User: What surface does this minibinder cover on its target, a DinB family protein from Anaerolineales?

Target sequence: MSIERAHKIVENYKFHTWLVRHILEGITHEESVLSLPFETNSMNWVVGHIVTNRSHALEAAGVDHGWQNEVRELYHTGTPSIKPGDKAVRLETLLNYLDESARLLQDALENVSEEWLGENFANYRGEKTREAHLNGFHWHEGFHIGQLEIFKDFVLTIRKS

Starting binder: MDLEKVDFTSEEDVDALIDFLKEEIEKSKKSEDPEYNLSKLQYVIRKILKRAVKEGTLENTLKVIKFGLDLPEEYYDFVEKNR

A model of the two together, with the target as the first chain:
Amino acid sequence: MSIERAHKIVENYKFHTWLVRHILEGITHEESVLSLPFETNSMNWVVGHIVTNRSHALEAAGVDHGWQNEVRELYHTGTPSIKPGDKAVRLETLLNYLDESARLLQDALENVSEEWLGENFANYRGEKTREAHLNGFHWHEGFHIGQLEIFKDFVLTIRKS
Amino acid sequence: MDLEKVDFTSEEDVDALIDFLKEEIEKSKKSEDPEYNLSKLQYVIRKILKRAVKEGTLENTLKVIKFGLDLPEEYYDFVEKNR
């Protein structure tokens, strides 16, 4: 029986947390809500969506995170994009939620058993093991992080023009 | 298609590139490991975007940006339905 799989999950989420902060280094909140010249979600919405998905990952890890519903209300699947002038969570606040989620996940997974990781957990994505949920949320988050790299390239392109 | 020879100033080349990537996405969805293959394809798309930003016209770069931004929820839903 090995906790190595739990440690790997924690390391994967910590790496993504670092990567998001690295990509967004020097990006302002005002830049995060910029509209592109076509219909798409803004950078701010994508970061908020990552945070919202982290709240679901924490629940699959047995964490009662206590976060306010307003993040989910603004950023869950199907909500409108955030545009200039819209109600939005500040970018730094979203990044702080992301940091907190990584610490909470690390604490939750520190002493879990292989049996616990193999327990079924049901949420809006269906019934799967806790481990499968956590790895699935991590995989999905990777695609959104790819979007953040694209948004950063757009911001840098605009700054140069 | 030879990705290294794409001319990012050519609308025809960029349109053909996007069509090629759409076909590769469909192949990845039908593969034995769609999650893995779509992740690899996202890496390829990121590299293509960096070239578009560096070498392309604004219009062509925006096409590649839009293509890259539209992917995640569609492919996540597909993978979840087929796990």

Advisor: It lies mainly along a target helix bearing aromatic W139, F143 and F154, hydrophobic I150, and acidic E149 and D153, and reaches a loop holding the target's P37 and F38. The binder meets this surface with its helices 2 and 3.

Nothing here is measured in a lab: structures and effects alike come from a model's predictions. Each variant is compared with the template, the best design so far.

User: What does L38I do, in binder helix 2?

Advisor: By the model, the variant is about as likely to bind, so the template stays. Binder L38 only grazes the target's F143, and isoleucine settles against that ring. Meanwhile, binder L62, E73 and Y76 lose contacts with the target's F38, H144 and R125, respectively, which may offset the gain.

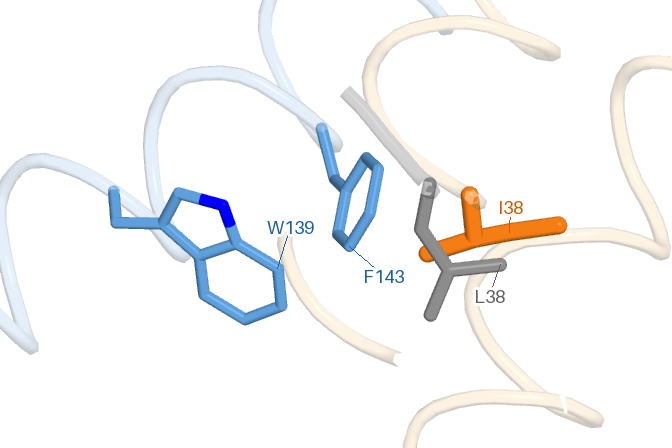
L38I beside the target's W139 and F143, with the old side chain gray, the new one orange and target residues blue. Each close-up shows one of several predicted models, with close polar atoms joined by dashes; the text follows the consensus of the predictions, so the two can differ.

User: And Y76L, in helix 3?

Advisor: The modelled chance of binding hardly moves, and the substitution is dropped. Tyrosine hydrogen-bonds to the target's R125 and rests against R125, W139 and H140. Leucine keeps W139 and H140 and adds F143, while binder E80 forms a salt bridge with R125. Binder E73 loses its hydrogen bonds to the target's H140 and H144. This aromatic patch seems to accept a hydrophobic side chain without a ring.

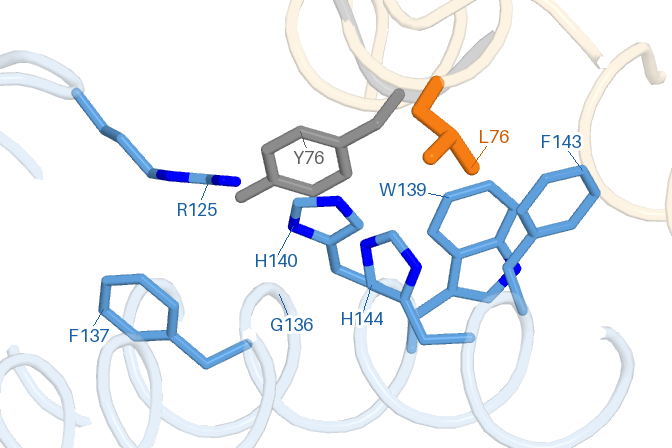
Y76L among the target's R125, W139, H140 and F143.

User: What about K66F, also in helix 3?

Advisor: That variant is far less likely to bind, by the model. In the template, binder K66 lies against the target's F38, probably using the hydrocarbon part of its side chain. With phenylalanine the binder cannot be placed reliably, so new contacts are unknown. A rigid ring may fit poorly where flexible lysine can lie alongside and turn its charge toward water.

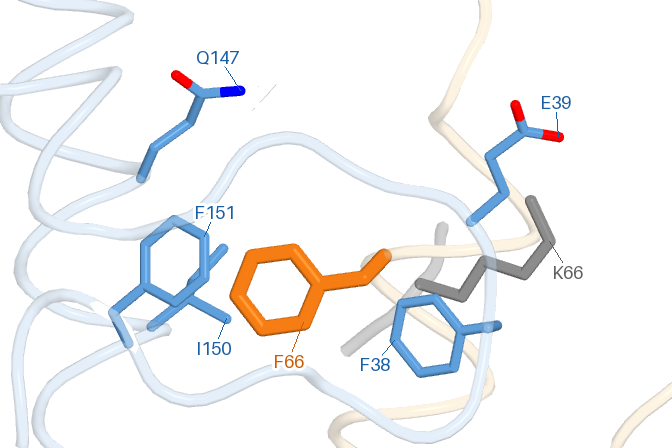
K66F near the target's F38 and F151, with the variant laid onto the template's pose.

User: How does L62Q fare, a turn earlier in that helix?

Advisor: The model makes it less likely to bind. Binder L62 nestles among the target's P37, F38 and F154, all nonpolar. The glutamine variant has no dependable placement, but a plausible cost is that its amide would give up water for neighbours that offer little hydrogen bonding. Leucine stays.

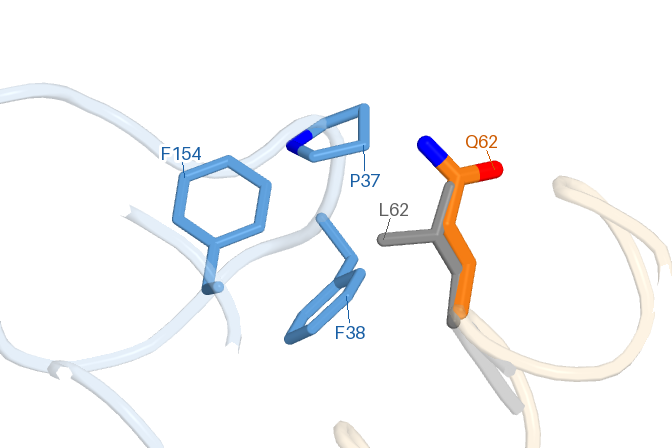
L62Q by the target's P37, F38 and F154, with the variant overlaid on the template's pose.

User: What happens with L38F and K54E together, both in helix 2?

Advisor: This variant is far more likely to bind, by the model, and becomes the template. Binder position 38 goes from brushing the target's F143 to having no consistent contact. Position 54, previously without a steady partner, now makes a backbone hydrogen bond to the target's K160. Binder T61 gains contact with the target's T157, Y76 with F143, and E80 a salt bridge with R125, while binder Q42 lets go of F143 and L62 of the target's F38.

The binder appears to reseat itself. Swapping a positive charge for a negative one near K160 could help, as could a change in the binder's internal packing, but neither substitution can take the credit alone.

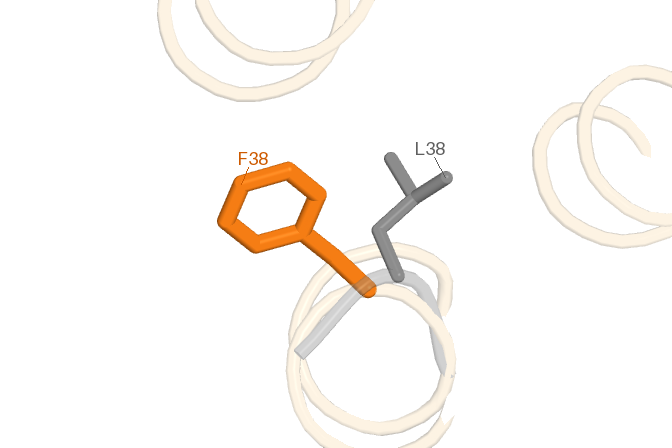
L38F, with the old binder laid onto the new pose and no target residue close enough to draw.

User: And L49F with V53I, in the same helix?

Advisor: Binding becomes far less likely in the model. In the template, binder L49 touches the target's I150, while V53 sits against D153 and makes a backbone hydrogen bond to K160. The variant yields no trustworthy arrangement. Both substitutions add bulk, so crowding is plausible, though either could be responsible.

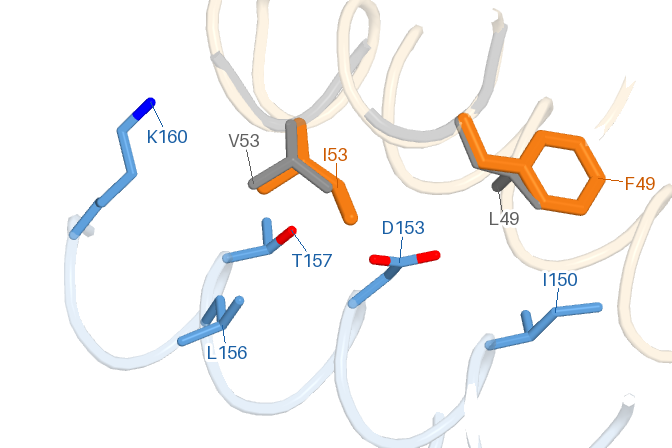
L49F and V53I near the target's I150, D153 and K160, with the variant superposed on the template's pose.

User: What does V53A do by itself?

Advisor: It leaves the design far less likely to bind, by the model. Alanine loses valine's contact with the target's D153 and the backbone bond to K160, and only skims T157 and K160. Binder E54 also loses its bond to K160, and T61 its contact with T157. Gains by binder L49 and L69 do not compensate. Valine probably fills a space that keeps this end of the interface seated.

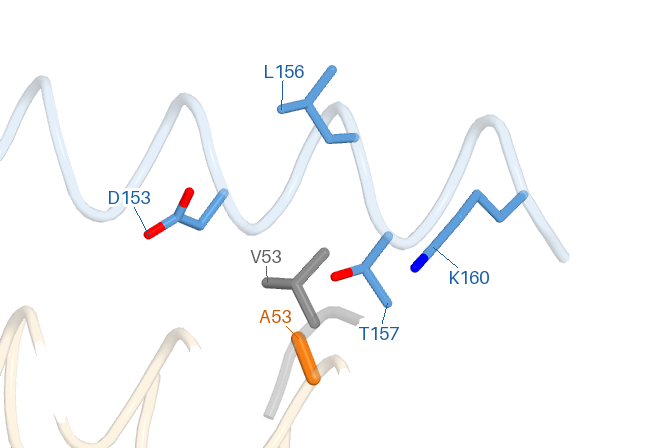
V53A facing the target's D153, L156, T157 and K160.

User: How about R46A with V53E, both in helix 2?

Advisor: By the model, this pair is far less likely to bind. Binder R46 normally lies against the target's E149, hydrogen-bonds to its backbone, and forms salt bridges with E149 and D153. No reliable complex emerges for the variant. Alanine cannot make those bridges, and glutamate at 53 would put a negative charge beside D153. Either could hurt.

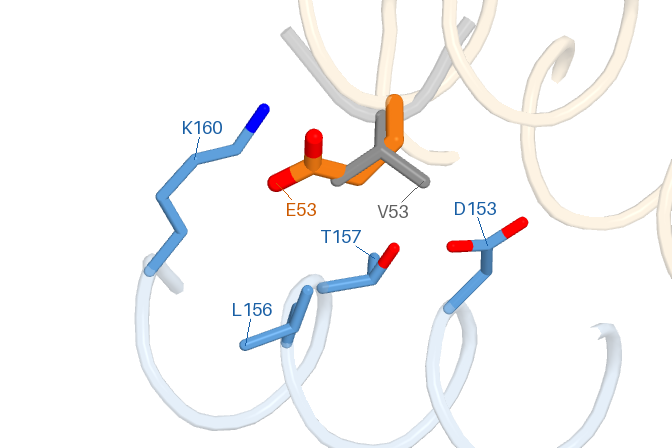
V53E, one of the paired substitutions, near the target's D153, T157 and K160.

User: And R46V with V53L?

Advisor: The predicted likelihood of binding falls far below the template's, and the binder's position is uncertain. Valine at 46 has neither the charge nor the reach to pair with the target's E149 and D153. Leucine keeps position 53 nonpolar but changes the shape presented to D153. Their effects cannot be separated.

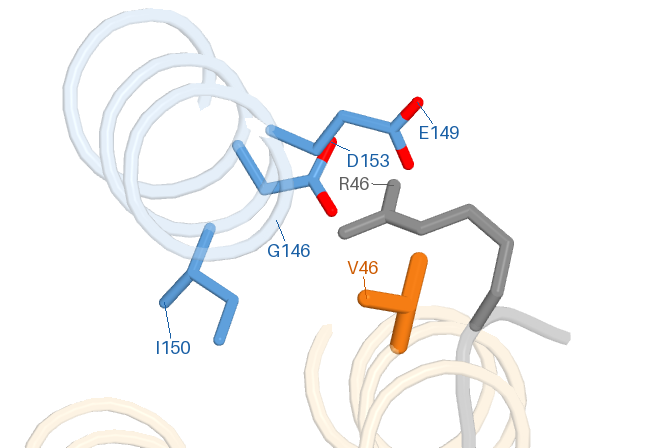
R46V, from this pair, beside the target's E149, I150 and D153.

User: What comes of L69F, in helix 3?

Advisor: The model rates it far less likely to bind. Binder L69 fits into a pocket lined by the target's F38, Q147, I150 and F151. With phenylalanine, the model finds no convincing way to dock the binder. A ring might seem suited to aromatic neighbours, but the pocket probably lacks room for anything so broad and flat.

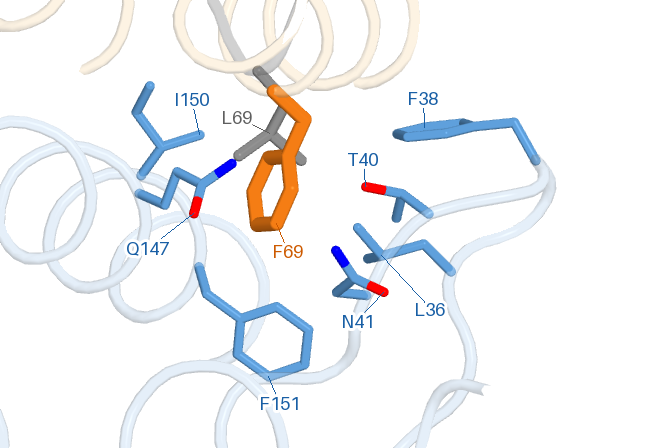
L69F amid the target's F38, Q147, I150 and F151.

User: What about R46K together with G68S, in helices 2 and 3?

Advisor: The variant is less likely to bind, by the model. Lysine keeps the salt bridge to the target's E149 but loses the one to D153, along with arginine's other contacts to E149. Serine at 68 meets the target's I150, which glycine scarcely reaches, while binder I65 loses I150 and E80 loses R125. Arginine's broad charged tip may span neighbouring acids better than lysine's, although serine could share the blame.

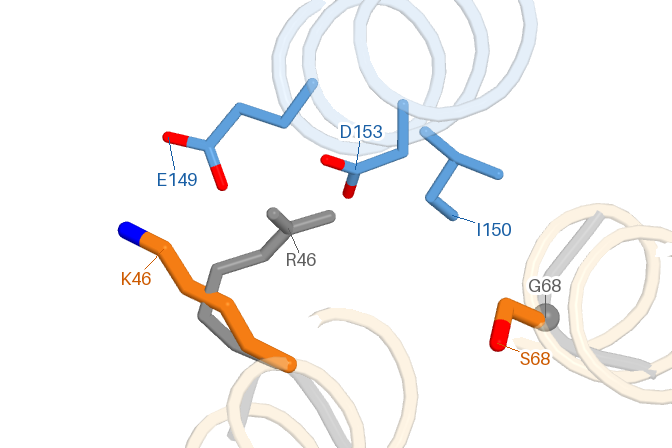
R46K and G68S near the target's E149, I150 and D153.

User: And V53T?

Advisor: Modelled binding is far less likely. Threonine loses valine's contact with the target's D153 and the backbone bond to K160, and merely brushes T157. Binder L49 picks up D153, and R46 loses its hydrogen bond to the backbone of E149. Threonine is close to valine in shape, with a hydroxyl replacing a methyl. Together with the alanine result, this suggests the position needs both sufficient bulk and nonpolar character.

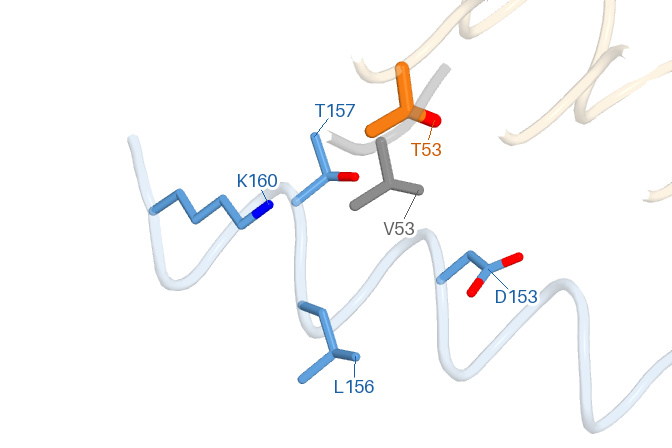
V53T alongside the target's D153, L156, T157 and K160.

User: What does P72L do, in helix 3?

Advisor: It makes the design far more likely to bind, by the model, and joins L38F and K54E in the template. Proline touches only the target's F143, whereas leucine also reaches G146 and Q147. Glycine has no side chain, so it probably leaves a hollow that leucine can fill. Replacing proline also restores a backbone NH, which may steady the binder's helix.

Elsewhere, binder V53 gains contact with the target's L156. Binder R46 loses its bond to the E149 backbone and E80 its bridge to R125, so those links appear dispensable.

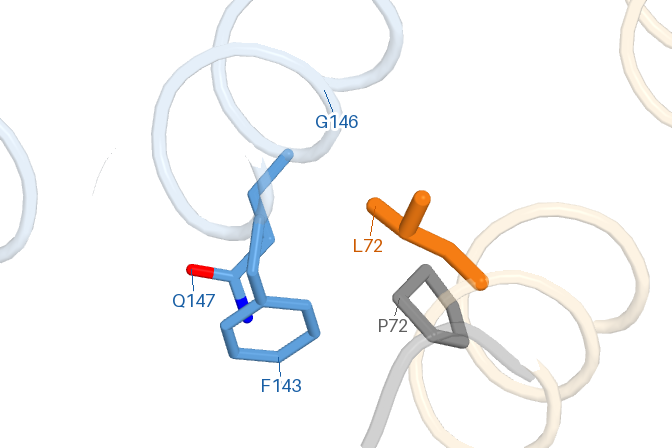
P72L against the target's F143, G146 and Q147.

User: How does R46F do?

Advisor: The model finds it far less likely to bind and cannot settle on a placement. Binder R46 bridges the target's E149 and D153, and phenylalanine offers those acids bulk without a counter-charge. As a lone substitution, it shows that this position matters in its own right, and it fits the earlier declines in variants lacking the arginine.

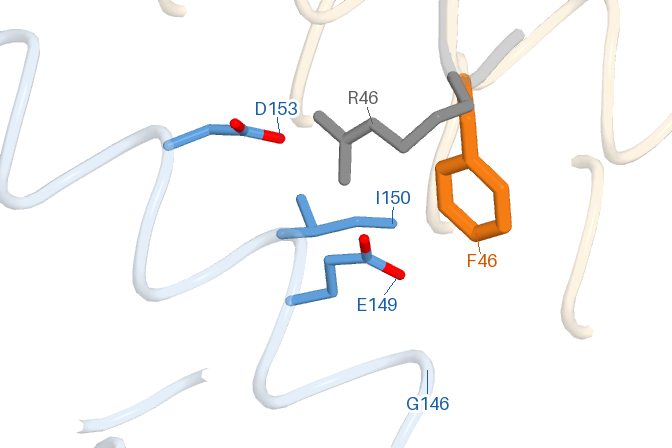
R46F near the target's E149 and D153, with the variant placed on the template's pose.

User: And Y76H?

Advisor: It is about as likely to bind as the template, by the model, and is not kept. In this template, binder Y76 lies against the target's W139, G142 and F143 and hydrogen-bonds to the F143 backbone. Histidine retains W139 and F143 but touches and hydrogen-bonds to H140 instead, while binder L72 gains the target's I150. As with leucine earlier, different side chains seem able to cover this patch.

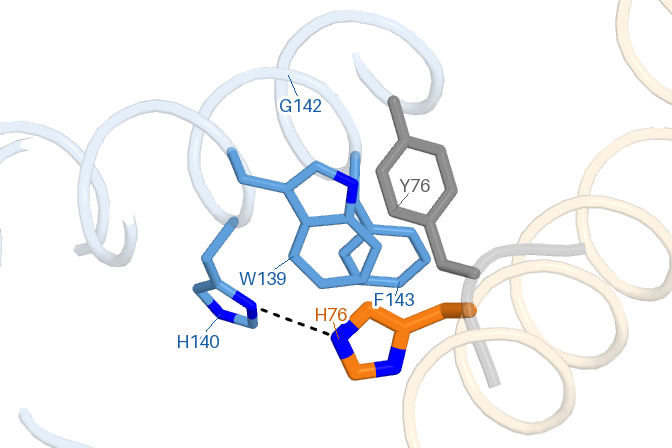
Y76H among the target's W139, H140, G142 and F143.

User: What about E73Q, in helix 3?

Advisor: The predicted chance of binding is essentially unchanged, so glutamate stays. Both side chains rest against the target's F143. They are nearly the same size, which suggests the charge contributes little to this contact.

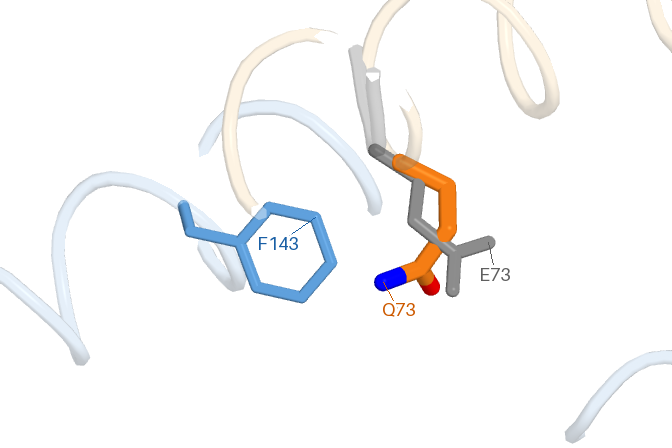
E73Q next to the target's F143.

User: Which design comes out best, and what does this target want from a binder?

Advisor: The best carries L38F, K54E and P72L. By the model it is far more likely to bind than the start, and its interface is predicted with confidence.

Final binder: MDLEKVDFTSEEDVDALIDFLKEEIEKSKKSEDPEYNFSKLQYVIRKILKRAVEEGTLENTLKVIKFGLDLLEEYYDFVEKNR

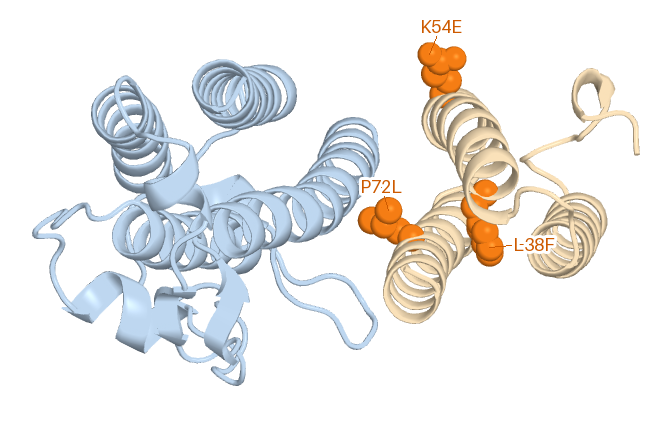
The whole final complex, with the target pale blue, the binder pale orange and side chains that differ from the start as orange spheres.

The predictions favor closely fitting aliphatic side chains along binder helix 3: L62 against the target's P37 and F154, L69 in the pocket formed by the target's F38, Q147, I150 and F151, and L72 over F143 and G146. Binder I65 and L49 also cover the target's I150, though neither is tested alone, and flexible K66 lies beside the target's F38.

On helix 2, they favor arginine at 46 to pair with the target's E149 and D153, and valine at 53 against D153 and L156, with the backbone at 53 and 54 bonding to K160. Binder F38 and E54 are supported only as a pair. Positions 73 and 76, toward the target's F143 and W139, tolerate the alternatives tried.

The predictions argue against phenylalanine at binder positions 46, 66 and 69, a polar side chain at 62, a smaller or polar one at 53, and proline at 72.